The target is a CMP/dCMP-type deaminase domain-containing protein from Hyphomicrobiales.

Target sequence: MNDTELMALAQRAAGGSPNRVRQVGAAVFLCDGGEPIAACNTFPAGVADLDWRHEGDGRFVWIEHAERNAVYAAARAGRALDGATLATSFFPCIDCARAIVQTGIVRLVTPEPALEDPVWGTAFLRSRVILEEGGVELAFL

Starting antibody Fv, numbered sequentially along each chain: VH: QITLKESGPTLVKPTQTLTLTCTVSGFSLIYSNINWIRQPPGKALEWLGVITIDGDTAYNAAFMSRLTITKDNSKNQVVLTMNNMDPVDTATYYCANSLSDKYLVGFEYWGQGTLVTVSS VL: DIQMTQSPSSLSASVGDRVTITCKASQDISNKLAWYQQKPGKAPKLLIYDASTRLTGVPDRFSGSGYGTDFTFTISSLQPEDIATYFCQQVSGGPLTFGQGTKLEIK

All structures here are computer models, and the effects on binding are predicted from them rather than measured.

## Variant 1: light-chain Y49L

Problem: Is light-chain Y49L predicted to be beneficial, detrimental or neutral against the starting baseline?

Solution: Detrimental. Light-chain Tyr49, in the framework, hydrogen-bonds to the backbone of target Val21. Leucine has no hydroxyl to make that bond, a plausible cause, although the variant gives no reliable model to inspect.

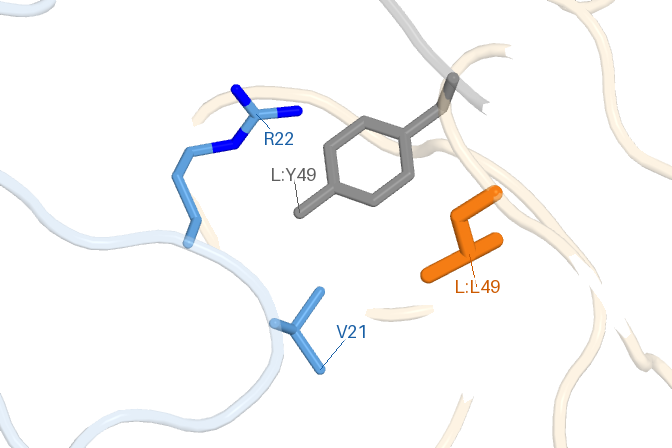
Light-chain Y49L beside target Val21 and Arg22, with the old side chain gray, the new one orange and target residues blue. Only one of the repeated predictions is pictured each time, with dashes for its possible hydrogen bonds; a bond that most other predictions lack is treated as absent in the text.

## Variant 2: heavy-chain S28F

Problem: Is heavy-chain S28F predicted to bind worse than the baseline?

Solution: Yes, worse. In CDR-H1, Ser28 makes a backbone hydrogen bond to target Asp57. A bulky ring may disturb that approach, but the variant's placement is uncertain.

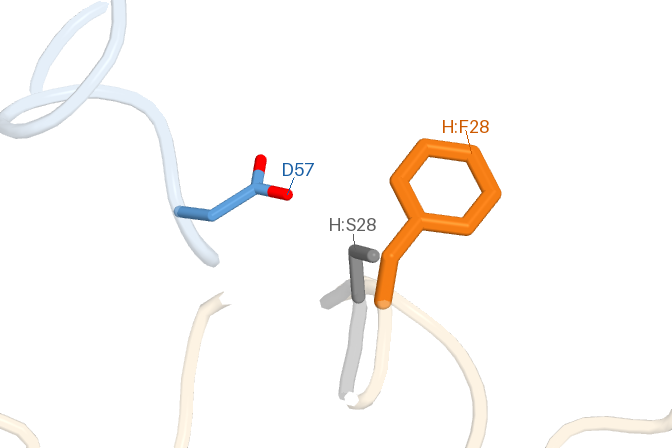
Heavy-chain S28F near target Asp57, with the variant laid onto the baseline's pose.

## Variant 3: heavy-chain N33D

Problem: Would dropping heavy-chain N33D mean missing a better binder?

Solution: No, drop it; predicted binding declines. Asn33 in CDR-H1 rests against target Val119. Aspartate may hold a charge awkwardly at that short reach, though no dependable model shows this.

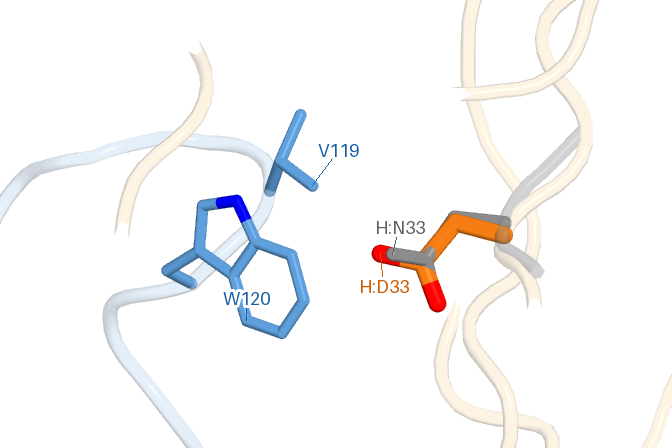
Heavy-chain N33D near target Val119 and Trp120.

## Variant 4: heavy-chain K102Y+L104F

Problem: Choose one label for heavy-chain K102Y+L104F: beneficial, detrimental or neutral.

Solution: Detrimental, by prediction. In CDR-H3, Lys102 forms a salt bridge with target Glu67 and touches target Phe90. Heavy-chain Leu104 contacts target Val119 and makes a backbone hydrogen bond to target Asp117. The variant cannot be placed reliably, and neither replacement can be blamed alone.

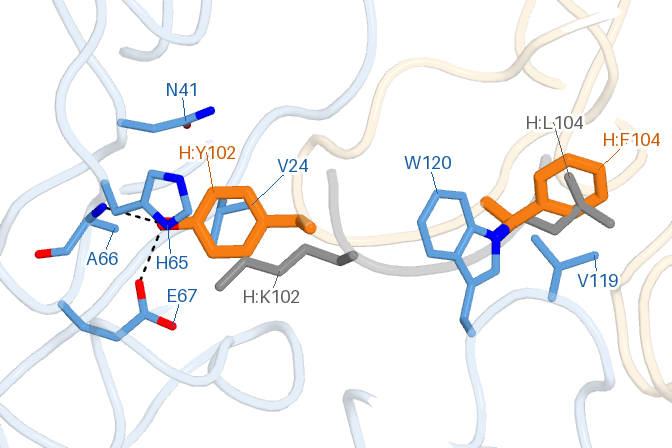
Heavy-chain K102Y+L104F near target His65, Glu67, Val119 and Trp120.

## Variant 5: heavy-chain N33E+I53R

Problem: Is heavy-chain N33E+I53R worse at binding than the baseline?

Solution: No, it is predicted to be better, and becomes the baseline. Heavy-chain Glu33 keeps the contact with target Val119, so an acidic residue can be tolerated here. In CDR-H2, Ile53 has no consistent partner, whereas Arg53 lies against target Trp120, a pairing that suits arginine's flat, charged tip. Heavy-chain Val50 shifts from target Val119 to Pro118, and heavy-chain Thr52 picks up Val119. Either replacement, or both, could supply the gain.

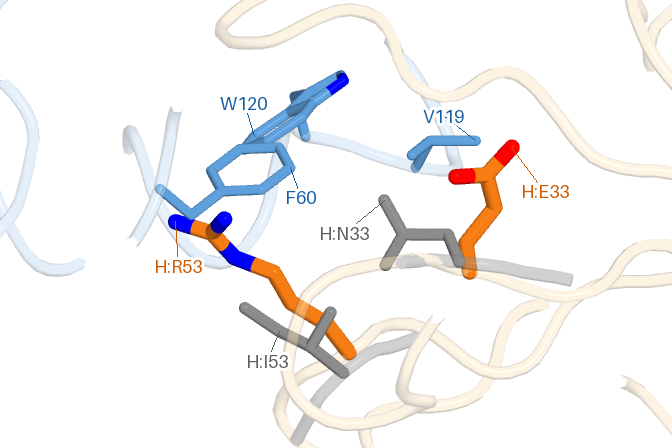
Heavy-chain N33E+I53R near target Phe60, Val119 and Trp120.

## Variant 6: heavy-chain K102L

Problem: Would leaving out heavy-chain K102L mean overlooking a better binder?

Solution: No, its predicted binding is about the same, and the baseline stands. Leucine gives up lysine's salt bridge to target Glu67 but touches target Phe124 as well as Phe90. Added hydrophobic contact may offset the lost charge pair.

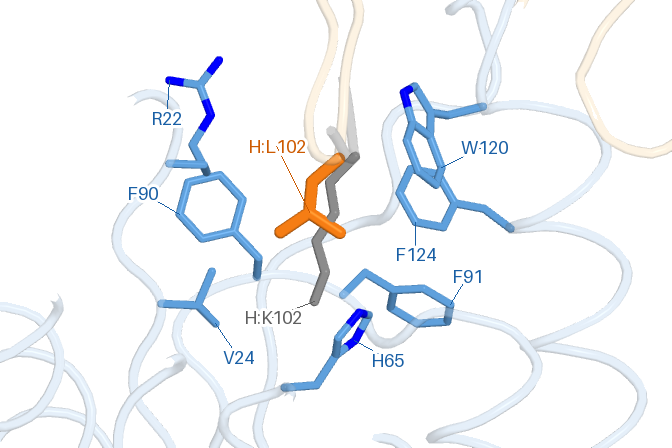
Heavy-chain K102L near target His65, Phe90 and Phe124.

## Variant 7: heavy-chain K102Y + light-chain G93K

Problem: Is heavy-chain K102Y + light-chain G93K beneficial, detrimental or neutral?

Solution: Beneficial in the prediction, so both carry forward. Heavy-chain Tyr102 loses the bridge to target Glu67 but fits against target Arg22, Val24, His65 and Phe90, hydrogen-bonding to His65. In CDR-L3, Gly93 only grazes target Glu116, while Lys93 lies against it and forms a salt bridge. Both changes look useful, but their contributions are not separated.

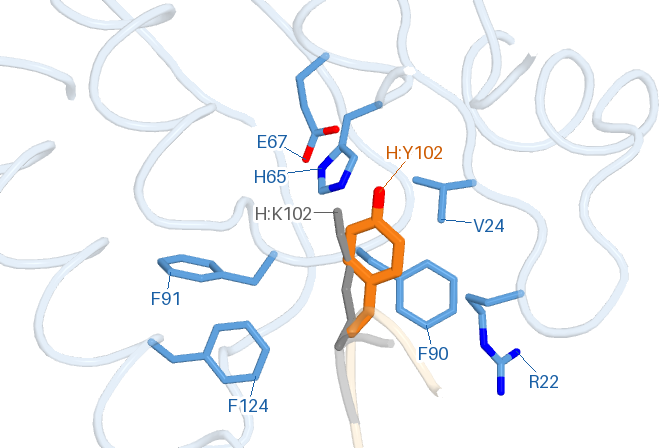
Heavy-chain K102Y near target Arg22, Val24, His65 and Phe90.

## Variant 8: heavy-chain Y31W+R53W

Problem: Is heavy-chain Y31W+R53W expected to bind worse than the baseline?

Solution: Yes, far worse. Tyr31 in CDR-H1 contacts target Asp57, Phe60 and Val61, and heavy-chain Arg53 meets target Trp120. Tryptophan may be too bulky at either site, but without a trustworthy model the cause stays open.

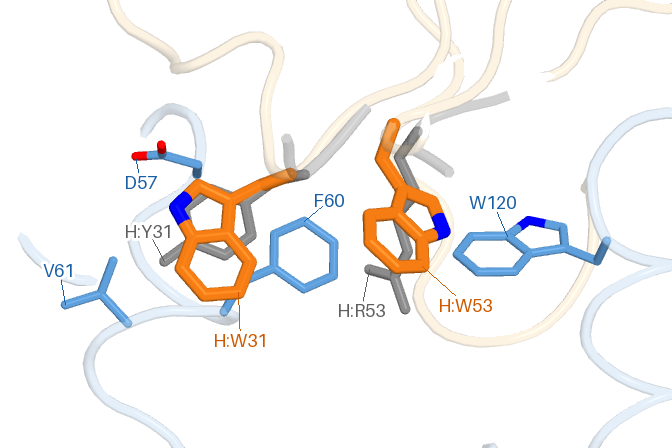
Heavy-chain Y31W+R53W near target Asp57, Phe60, Val61 and Trp120.

## Variant 9: heavy-chain E33D+L104F

Problem: Suppose heavy-chain E33D+L104F leaves the panel. Is a better binder lost?

Solution: No, predicted binding falls sharply. Both new residues still touch target Val119, and heavy-chain Phe104 keeps the backbone bond to target Asp117, so their own contacts do not explain the fall. Neighbours rearrange: despite gaining other partners, heavy-chain Leu99 loses its bond to target Arg59, and heavy-chain Asp101 leaves target Phe60. Both new residues appear in earlier unfavorable variants, so both remain suspect.

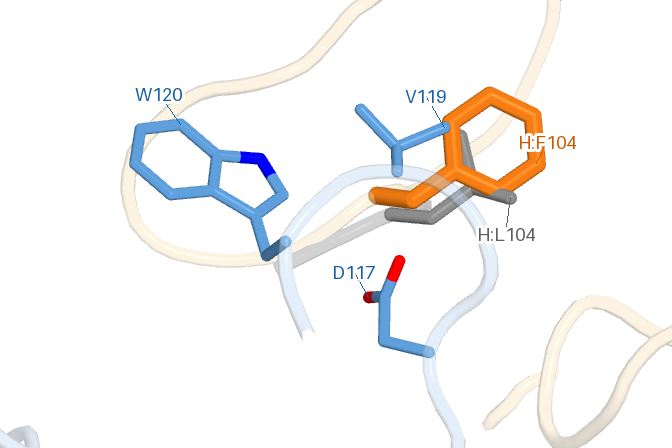
Heavy-chain L104F near target Asp117, Val119 and Trp120.

## Variant 10: heavy-chain Y102R

Problem: Which label fits heavy-chain Y102R: beneficial, detrimental or neutral?

Solution: Beneficial, as computed, making it the new baseline. Arginine gives up tyrosine's contacts with target Arg22 and Val24, keeps touching His65 and Phe90, and adds Cys93 and Phe124. It also restores the salt bridge to target Glu67 and hydrogen-bonds to the backbone of target Phe91. It seems to combine lysine's charge pairing with leucine's packing. Nearby, heavy-chain Asp101 takes over hydrogen bonding to target His65, while heavy-chain Leu104 loses its bond to target Asp117.

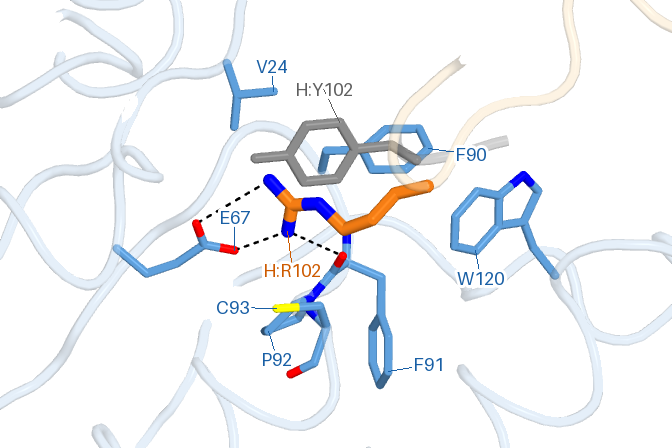
Heavy-chain Y102R near target Glu67, Phe90, Phe91 and Cys93.

## Variant 11: heavy-chain T52I+R53Y

Problem: Does heavy-chain T52I+R53Y bind worse than the baseline in the prediction?

Solution: Yes, much worse. Heavy-chain Ile52 touches target Val119 as threonine does, but heavy-chain Tyr53 loses target Trp120 and merely brushes Ala123. Among other shifts, the salt bridge from heavy-chain Asp56 to target Arg126 disappears. These losses probably outweigh contacts gained elsewhere, though neither replacement is tested alone.

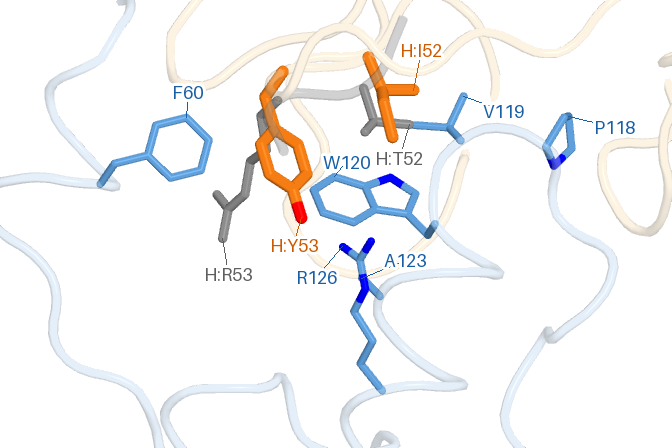
Heavy-chain T52I+R53Y near target Val119, Trp120, Ala123 and Arg126.

## Variant 12: heavy-chain R102Y + light-chain L96G

Problem: Would discarding heavy-chain R102Y + light-chain L96G sacrifice a better binder?

Solution: No, modelled binding drops steeply. Heavy-chain Tyr102 undoes variant 10, losing the bonds to target Glu67 and Phe91. In CDR-L3, Leu96 sits against target Pro118, and glycine has no side chain to hold that contact, which probably deepens the decline.

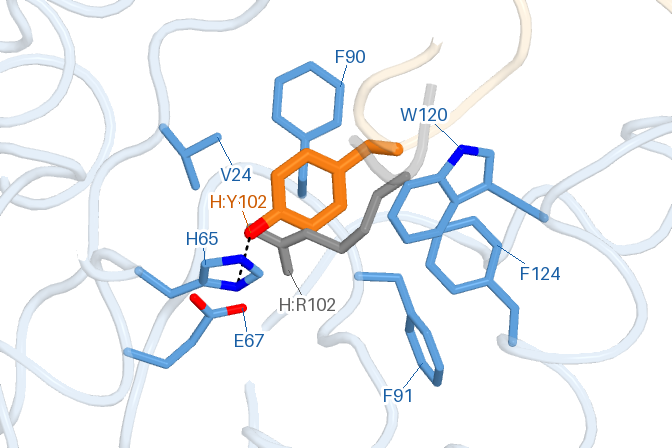
Heavy-chain R102Y near target His65, Glu67, Phe90 and Phe91.

## Variant 13: light-chain L96S

Problem: Classify light-chain L96S as beneficial, detrimental or neutral.

Solution: The prediction is detrimental. Serine still touches target Pro118, but heavy-chain Trp47 and Val50 lose that proline, and heavy-chain Thr52 loses target Val119. Leucine's nonpolar bulk may support a patch shared by both chains.

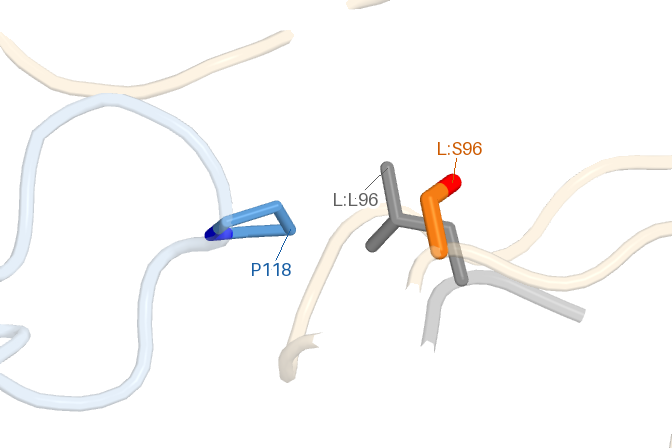
Light-chain L96S beside target Pro118.

## Variant 14: heavy-chain R102Y + light-chain K93R

Problem: Is heavy-chain R102Y + light-chain K93R a weaker predicted binder than the baseline?

Solution: Yes, weaker. Light-chain Arg93 preserves lysine's contact and salt bridge with target Glu116, while heavy-chain Tyr102 again forfeits target Glu67 and Phe91. Given variant 10, the tyrosine is the likelier cause.

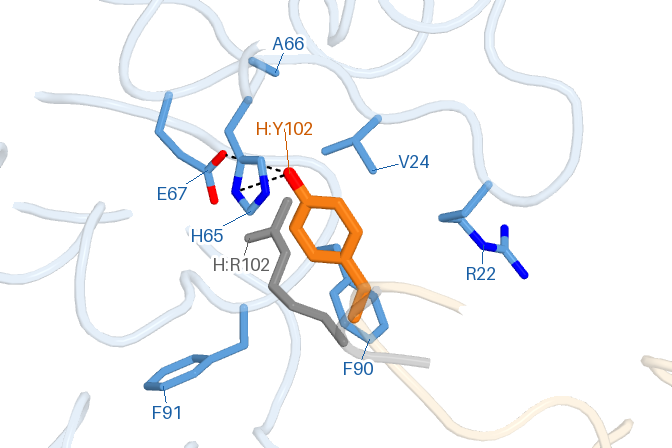
Heavy-chain R102Y near target Arg22, His65, Glu67 and Phe91.

## Variant 15: heavy-chain L99V

Problem: Would setting heavy-chain L99V aside mean missing a better binder?

Solution: No, expected binding is far weaker. Leu99 in CDR-H3 contacts target Gly56 and makes a backbone hydrogen bond to target Arg59, which valine scarcely reaches. The backbone bond between light-chain Gly94 and target Glu116 also goes. Valine is shorter and branches nearer the backbone, so it may unseat the loop.

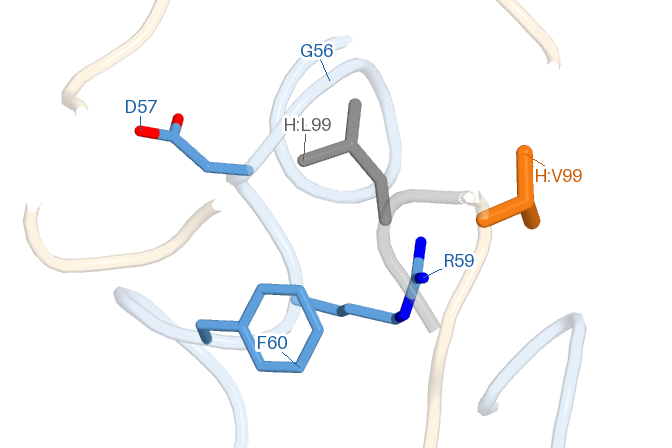
Heavy-chain L99V near target Gly56, Arg59 and Phe60.

## Variant 16: heavy-chain D101G

Problem: Choose a label for heavy-chain D101G: beneficial, detrimental or neutral.

Solution: Strongly detrimental, by prediction. Asp101 in CDR-H3 leans on target Phe60 and hydrogen-bonds to target His65. Glycine removes the side chain and may loosen the loop, but the variant has no settled model to confirm this.

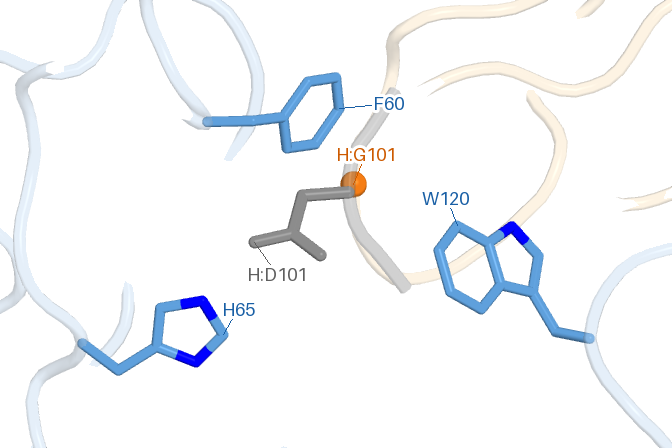
Heavy-chain D101G near target Phe60, His65 and Trp120.

## What the predictions favor

The best design is variant 10, predicted to bind far better than the start, with a confidently modelled interface. It carries heavy-chain N33E+I53R+K102R and light-chain G93K.

Final sequence: VH: QITLKESGPTLVKPTQTLTLTCTVSGFSLIYSEINWIRQPPGKALEWLGVITRDGDTAYNAAFMSRLTITKDNSKNQVVLTMNNMDPVDTATYYCANSLSDRYLVGFEYWGQGTLVTVSS VL: DIQMTQSPSSLSASVGDRVTITCKASQDISNKLAWYQQKPGKAPKLLIYDASTRLTGVPDRFSGSGYGTDFTFTISSLQPEDIATYFCQQVSKGPLTFGQGTKLEIK

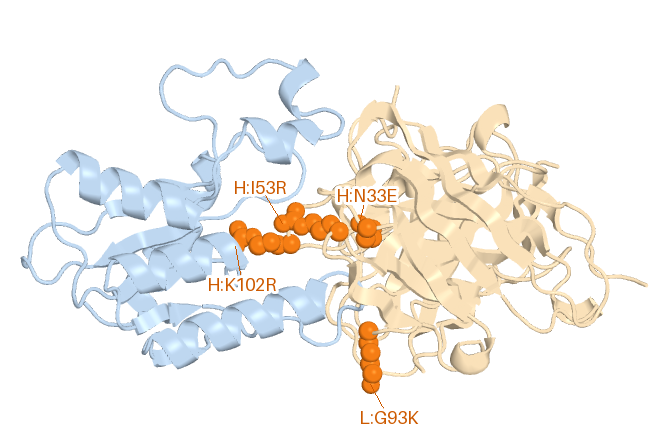
The final complex, with the target pale blue, the binder pale orange and side chains that differ from the start as orange spheres.

The clearest preference is for arginine at heavy-chain 102, pairing with target Glu67 while lying against target Phe90 and Phe124. On evidence from paired replacements, the predictions also favor heavy-chain Glu33 by target Val119, heavy-chain Arg53 on target Trp120, and a long, positive side chain at light-chain 93 facing target Glu116.

They favor keeping heavy-chain Leu99 by target Gly56 and Arg59, heavy-chain Asp101 by target Phe60 and His65, light-chain Leu96 on target Pro118, and light-chain Tyr49 bonded to target Val21. Smaller replacements fare worse at all four.

Heavy-chain Phe28 and Asp33 are disfavored, as are the tested pairs containing heavy-chain Phe104 or an aromatic residue at heavy-chain 53.